User: The target is a DUF2383 domain-containing protein from Bradyrhizobium.

Target sequence: MNMHHRFETGRGRGGRESTVSKMLSDLILACQQIEADIATEEARVGIHDRSDARYPILARSLNERHANLKGTIATLKKRVAESSQHKMVTDAA

Starting antibody Fv, numbered sequentially along each chain: VH: EVQLVESGGGLVQPGGSLRLSCAASGFTFSKSRMHWVRQAPGKGLEWVAYIVIDLDFESYADSVKGRFTISADTSKNTAYLQMNSLRAEDTAVYYCARQALLPGGGRGYLYIGYWGQGTLVTVSS VL: DIQMTQSPSSLSASVGDRVTITCRASQSIGNNLAWYQQKPGKAPKLLIYSASNLQSGVPSRFSGSRSGTDFTLTISSLQPEDFATYYCQQSGSLPTTFGQGTKVEIK

Predicted structure:
């Protein structure tokens, strides 16, 4: 995904919401890549149980990054939901 | 063995509601990425909705936004499609589907490797 | 949204013929293209992913290729069991979208 995207520059509120939604989609894809990298590292050493003392250090680091991205995704989803709730309240008035 | 069994299709009047279910087995449902894809009689495939269960992320086709809701209940290994404000153009066979994890190219793109049998939804007066 | 324009909408060919189906993306999608086969009354079946990778169990007479935003499914020697409708799908971004389909009929 090319983040240097002129179409999103100078847009109003709708453009900002579109930018956050694009960031969310990009993070969903990033999680997929990290999940694949974890699986590759686990396959390389033949250890899939994270509680195994021999579990690879790289896979542990990747699991931590995955958890951090999950938190970021949850935060962005909350921002998108709050924007929709504000719009719904305004329209109902 | 991966199994996806749809249910809940039927005849409904325009403006009505229907909930489709997709019972899943043979894989770790809570770590799955699931789709609904529909096909009107004699027509092509149309993607409807997507859920990433462990990330609680949902996405919809523009044609169904605001009317349809995809969800999952991990305690029942079941995905759902709640369809509200149904229209005649929603008449289709609805497929529940699981996103594929593919060797060499299965790194997080939207390839659909496992499909249920489909359930027919007819929206007619 | 990315539109997938598939051609032809239908074709007739004889057993043994080389069949080519084309799909064009409305913008760049890299190699994020899948091909599906659907027989009457059945769910679709994934044939090719990432533009050119054969799914397990798919006969080697099927192949896929890419030139820019143009993608091609080729059946090198058409068999009677290849009578079906074929769909392309852009698989790299949401909303994921399908071409309208190509019905392959045996003469």
């Amino acid at each position: 995904m090319n983040m240097h995207h002129r179409f999103e520059t100078g847009r109003g509120r709708g453009g900002r919401e579109s930018t956050v939604s694009k960031m969310l989609s990009d993070l969903i894809l990033a999680c997929q890549q990290i999940e694949a990298d974890i699986a590759t590292e686990e396959a390389r050493v033949g250890i899939h149980d994270r509680s195994d003392a021999r579990y690879p250090i790289l896979a542990r680091s990747l699991n931590e990054r995955h958890a951090n991205l999950k938190g970021t995704i949850a935060t962005l989803k909350k921002r998108v939901a709050e924007s929709s709730q504000h719009k719904m309240v305004t329209d109902a008035a | 063995e991966v199994q996806l069994v749809e249910s809940g299709g039927g005849l409904v009047q325009p403006g009505g509601s229907l909930r489709l279910s997709c019972a899943a087995s043979g894989f770790t449902f809570s770590k799955s990425r699931m789709h609904w894809v529909r096909q009107a009689p004699g027509k092509g495939l149309e993607w409807v909705a997507y859920i990433v269960i462990d990330l609680d992320f949902e996405s919809y086709a523009d044609s169904v936004k605001g009317r349809f809701t995809i969800s999952a209940d991990t305690s029942k290994n079941t995905a759902y499609l709640q369809m509200n404000s149904l229209r005649a153009e929603d008449t289709a066979v609805y497929y529940c589907a699981r996103q594929a994890l593919l060797p060499g190219g299965g790194r997080g793109y939207l390839y659909i490797g496992y499909w249920g049998q489909g359930t027919l939804v007819t929206v007619s007066s | 949204d990315i539109q997938m324009t598939q051609s032809p909408s239908s074709l007739s060919a004889s057993v043994g013929d080389r069949v080519t189906i084309t799909c064009r993306a409305s913008q760049s999608i890299g190699n994020n293209l899948a091909w599906y086969q659907q027989k009457p009354g059945k769910a679709p079946k994934l044939l090719i992913y990432s533009a050119s990778n054969l799914q397990s169990g798919v006969p080697s007479r099927f192949s896929g290729s890419r030139s820019g935003t143009d993608f091609t499914l080729t059946i090198s020697s058409l068999q009677p069991e290849d009578f079906a409708t074929y769909y392309c799908q852009q698989s790299g971004s949401l909303p994921t979208t399908f071409g309208q389909g190509t019905k392959v009929e045996i003469k």

Reply: None of these binders has been made or tested, so every structure and binding effect here is a prediction.

User: What does VH L55R do to the starting design?

Reply: It is predicted to weaken binding greatly, so the starting design remains the parent sequence. VH Leu55, in CDR-H2, rests against target Ile28, Cys31 and Lys70. With arginine there, the complex cannot be modelled reliably, leaving no new contacts to compare. A plausible reason is that a long, positively charged side chain fits poorly on a partly hydrophobic patch beside a lysine.

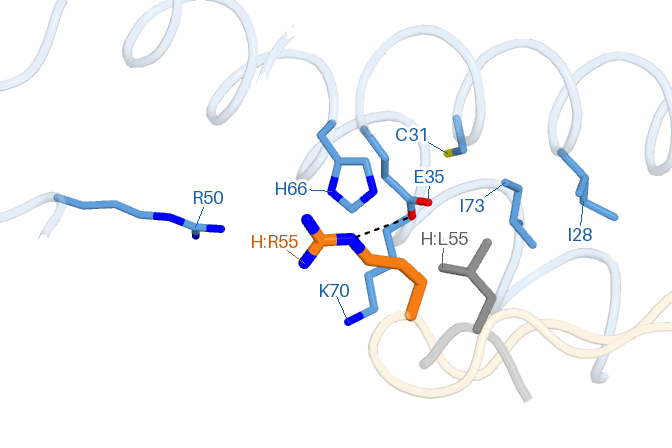
VH L55R is shown with nearby target residues including Ile28, Cys31 and Lys70, with the old side chain gray, the new one orange and the target's residues blue. These views use one predicted model apiece and draw its polar contacts as dashes; the text follows the consensus of the predictions, so the two can differ.

User: What about VH Y111A, in CDR-H3?

Reply: Predicted affinity rises, and this variant becomes the parent sequence. Neither tyrosine nor alanine keeps a steady contact with the target here, so direct contacts don't explain the gain. Removing a bulky ring might let the loop settle differently, but that is only an inference.

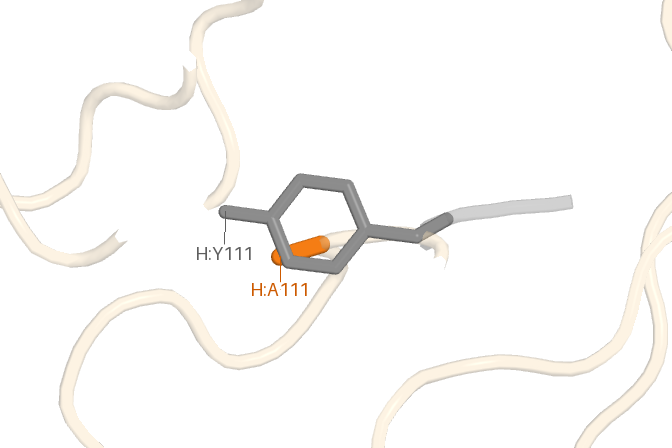
VH Y111A is shown, with no target residue close enough to draw.

User: How does adding VH G108F in the same loop turn out?

Reply: The variant is predicted to bind more tightly, and the mutation is carried forward. In the parent sequence, VH Gly108 has no lasting contact. Phenylalanine lies against target Ala39 and Ala43 and makes a backbone hydrogen bond with target Thr40. The small alanines probably leave a flat stretch of helix that a ring can cover.

Other contacts change too. VH Arg107 gains a salt bridge to target Asp37, VH Leu110 moves from target Leu29 to Gln32, and VL Leu94 meets target Ser25. Two hydrogen bonds disappear, one from VH Arg33 to the backbone of target Ile28 and a backbone bond between VH Tyr109 and target Gln32. The benefit may therefore extend beyond the ring itself.

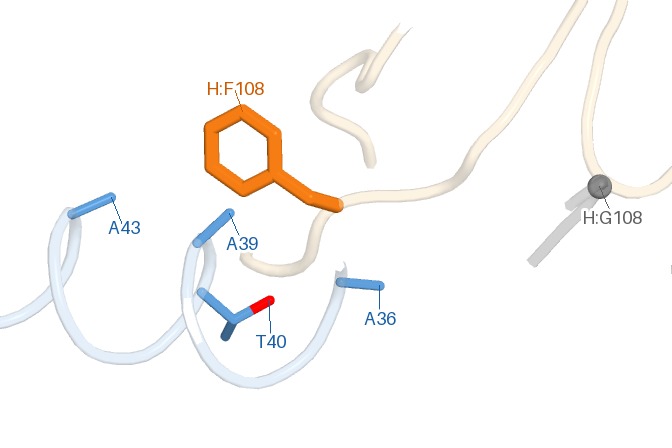
VH G108F is shown beside target Ala36, Ala39, Thr40 and Ala43, with the old binder laid onto the new pose.

User: What happens with VH R33N, in CDR-H1?

Reply: It scores about level with the parent sequence and is not kept. VH Arg33 presses against target Gln32 and forms a salt bridge with target Glu35. The shorter, neutral asparagine only grazes that glutamine, and VH Asp54 ends up near the like charge of target Glu35. These changes look unfavorable, yet the salt bridge appears dispensable in this setting.

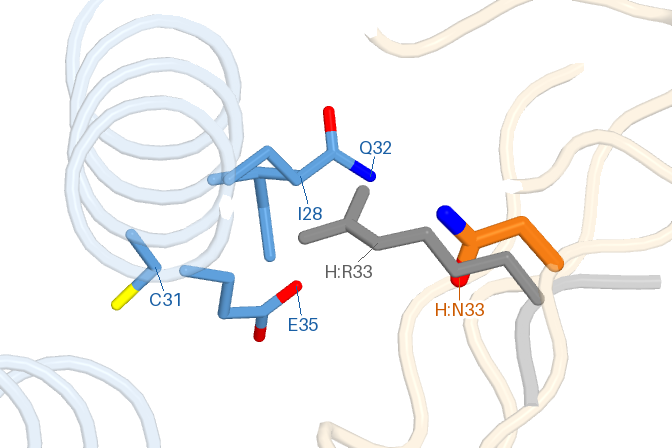
VH R33N is shown with target Ile28, Cys31, Gln32 and Glu35.

User: And VH D56Y, in CDR-H2?

Reply: Predicted affinity is essentially unchanged, so aspartate stays. VH Asp56 makes both a salt bridge and a backbone hydrogen bond with target Lys77. Tyrosine gives up the charge pair but retains the backbone bond, which suggests that the negative charge adds little here.

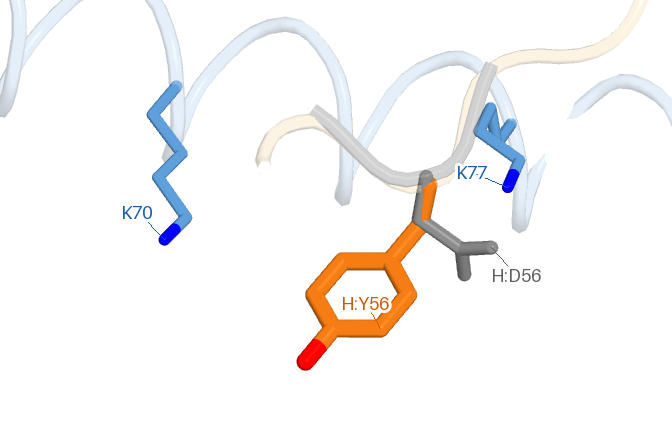
VH D56Y is shown near target Lys70 and Lys77.

User: How does VL L94D, in CDR-L3, compare?

Reply: This mutation is expected to hurt, and it is dropped. VL Leu94 sits against target Ser25 and Ile28, whereas aspartate reaches only the serine. VH Leu55 also loses its contact with target Cys31, though it gains a backbone hydrogen bond with target Lys77. The likely cost is replacing hydrophobic cover for the target's isoleucine with a charged group that prefers water.

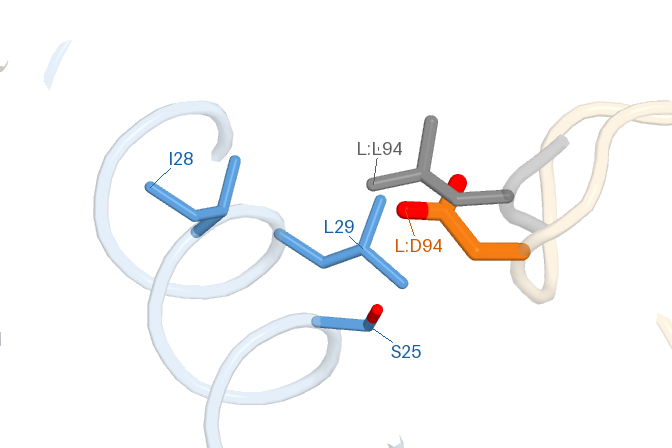
VL L94D is shown with target Ser25, Ile28 and Leu29.

User: What does VH F108H do?

Reply: The variant is predicted to bind more weakly, so phenylalanine stays. Histidine holds none of the contacts that VH Phe108 makes with target Ala39, Thr40 and Ala43, and the binder shifts on the target. VH Arg107 loses its salt bridge to target Asp37 and VH Leu110 leaves target Gln32, while VH Arg33 regains its hydrogen bond to the backbone of target Ile28. Much of the earlier rearrangement is thus reversed. A smaller, more polar ring seems a poor substitute on the alanine patch.

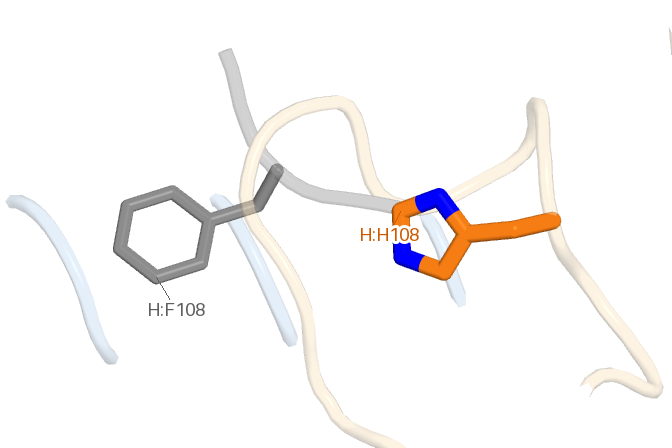
VH F108H is shown with the old binder laid onto the new pose and no target residue near enough to draw.

User: What is the effect of VH E58W, in CDR-H2?

Reply: Predicted binding hardly moves, and the parent sequence stands. VH Glu58 only brushes target Lys77, and tryptophan does the same. At the rim of the interface, the larger side chain apparently finds no additional surface to cover.

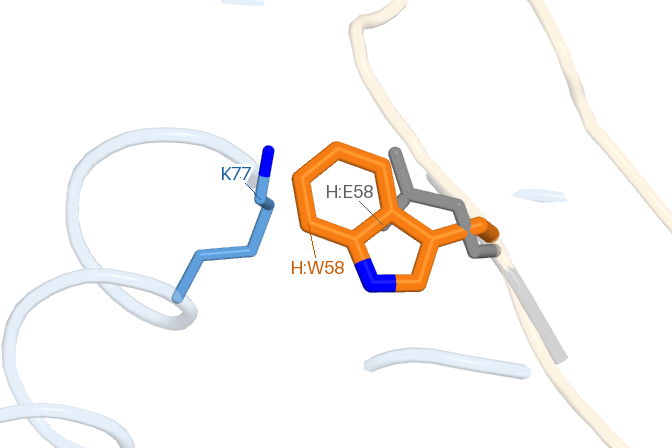
VH E58W is shown beside target Lys77.

User: How does VH L110Y, in CDR-H3, fare?

Reply: It is predicted to strengthen binding and joins the parent sequence. VH Leu110 leans on target Gln32. Tyrosine preserves that contact, extends along target Glu35 and forms a hydrogen bond with it. VH Arg33 also gains a hydrogen bond to target Gln32. Tyrosine probably suits this polar stretch of helix because its ring can lie along the side chains while its hydroxyl offers a partner to the carboxylate.

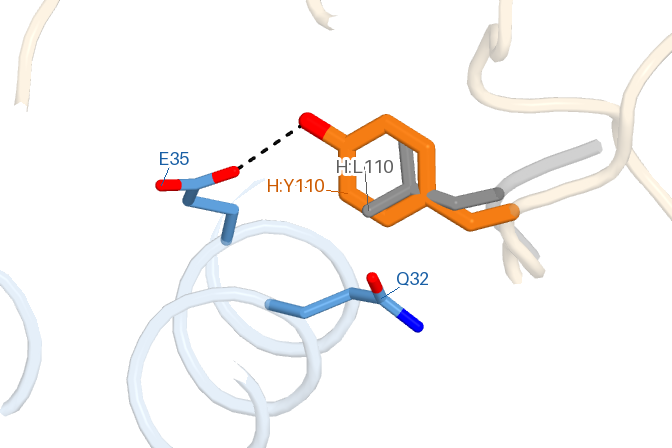
VH L110Y is shown with target Gln32 and Glu35.

User: What about VH D54Q, in CDR-H2?

Reply: The variant scores about the same as the parent sequence and is set aside. At this stage VH Asp54 has a salt bridge and a backbone hydrogen bond with target Lys70. Glutamine keeps only the backbone bond. The charge pair may be worth little because water competes well for charged groups on a protein surface.

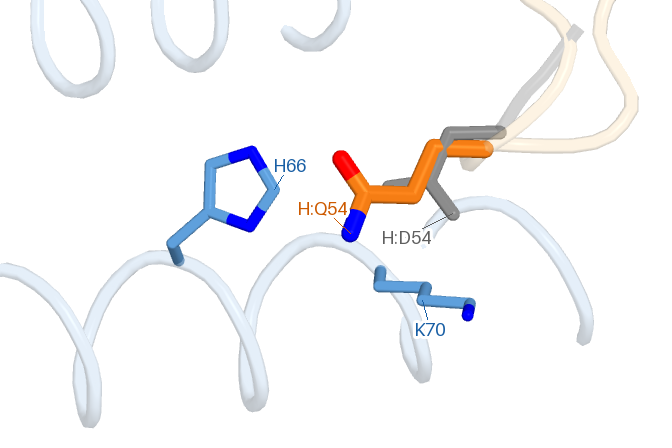
VH D54Q is shown near target His66 and Lys70.

User: And VH Q99L, in CDR-H3?

Reply: It is expected neither to help nor to hurt, so glutamine remains. VH Gln99 forms a hydrogen bond with target Gln32, while leucine has no polar group on its side chain and makes only glancing contact. Other binder residues also engage that target glutamine, which may cushion the loss of one bond.

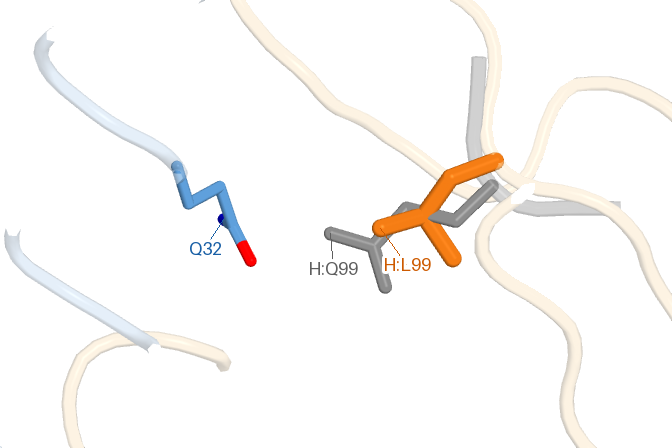
VH Q99L is shown beside target Gln32.

User: What happens with VH L55Q?

Reply: Predicted affinity holds about steady, and leucine is retained. Glutamine fits against the same target Ile28, Cys31 and Lys70 and adds a hydrogen bond to target Glu35. Nearby, VH Val52 gains contact with target Ile28, and VH Asp56 with target Lys77. In exchange, VH Asp54 loses its backbone hydrogen bond with target Lys70, and VL Leu94 comes away from target Ile28.

These gains and losses may cancel. Since a neutral polar residue is tolerated, arginine's earlier result more likely reflects its charge or size than polarity alone, although the parent sequences differ.

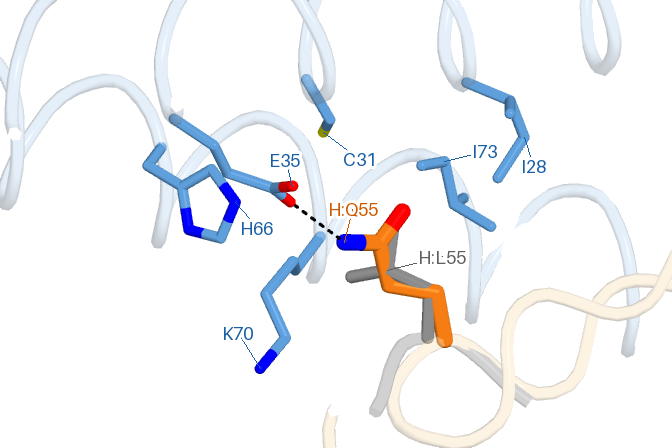
VH L55Q is shown among target residues including Ile28, Cys31, Glu35 and Lys70.

User: How does VH D56S compare?

Reply: It scores on a par with the parent sequence and is not adopted. Serine loses the salt bridge from VH Asp56 to target Lys77 but preserves the backbone hydrogen bond. Small serine and bulky tyrosine thus behave alike, suggesting that this position is fairly indifferent to its side chain.

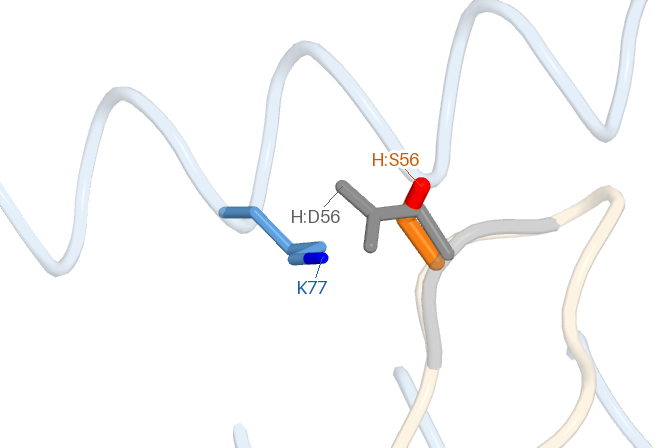
VH D56S is shown with target Lys77.

User: What does VH R107Q do in CDR-H3?

Reply: No real change in binding is predicted, so arginine stays. VH Arg107 pairs with target Asp37 and rests on target Thr40, and glutamine keeps only the threonine contact. The salt bridge that appeared with VH G108F is therefore unlikely to be the main source of that mutation's benefit.

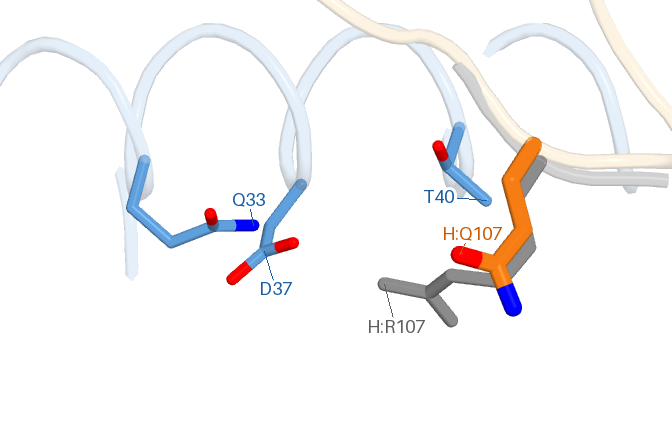
VH R107Q is shown with target Gln33, Asp37 and Thr40.

User: And VH G106A, next to it?

Reply: Predicted affinity stays about where it is, and the mutation is not kept. Both glycine and alanine merely skim target Thr40. The loop seems to accommodate the extra methyl group without gaining a useful contact.

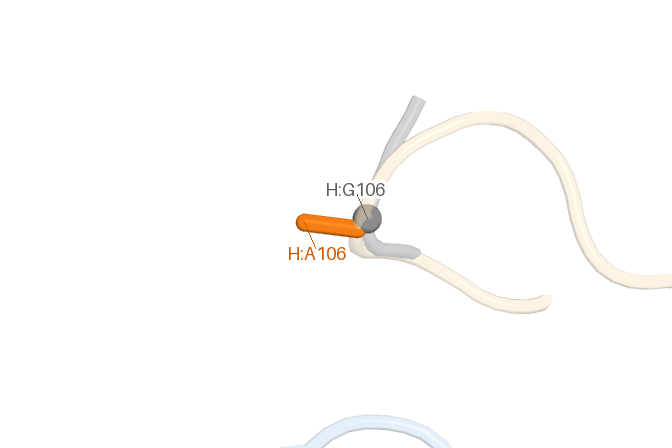
VH G106A is shown, with no target residue within drawing range.

User: Which design comes out best, and what does this target want from a binder?

Reply: The best design carries VH G108F + L110Y + Y111A. It is predicted to bind far more tightly than the starting design, and its interface is modelled with confidence.

Final sequence: VH: EVQLVESGGGLVQPGGSLRLSCAASGFTFSKSRMHWVRQAPGKGLEWVAYIVIDLDFESYADSVKGRFTISADTSKNTAYLQMNSLRAEDTAVYYCARQALLPGGGRFYYAIGYWGQGTLVTVSS VL: DIQMTQSPSSLSASVGDRVTITCRASQSIGNNLAWYQQKPGKAPKLLIYSASNLQSGVPSRFSGSRSGTDFTLTISSLQPEDFATYYCQQSGSLPTTFGQGTKVEIK

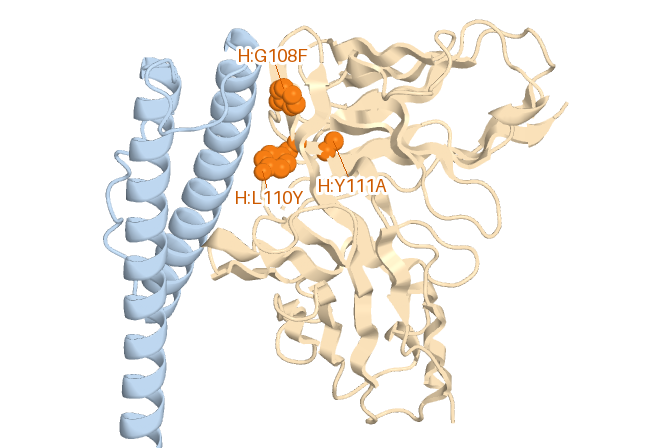
The whole final complex is shown with the target pale blue, the binder pale orange and the side chains that differ from the start as orange spheres.

The predictions favor two aromatic residues in CDR-H3, each matched to its part of the target's helical surface. VH Phe108 supplies a nonpolar ring for target Ala39 and Ala43, and VH Tyr110 supplies a hydrogen-bonding ring beside target Gln32 and Glu35. Alanine is favored over tyrosine at VH position 111, for reasons the contacts leave open.

Around target Ile28, the modelled interface rests on hydrophobic side chains: VL Leu94, VH Phe57 and VH Leu55, where neutral glutamine also serves. VH Arg33, Tyr50 and Gln99 form hydrogen bonds with target Gln32, though the last is replaceable. No variant probes VH Tyr50 or Phe57.

The salt bridges from VH positions 33, 54, 56 and 107 can each be lost singly with little predicted effect. The changes to avoid, by these predictions, are arginine at VH 55, aspartate at VL 94 and histidine at VH 108, each of which puts a charged or more polar side chain where a hydrophobic one covers the target.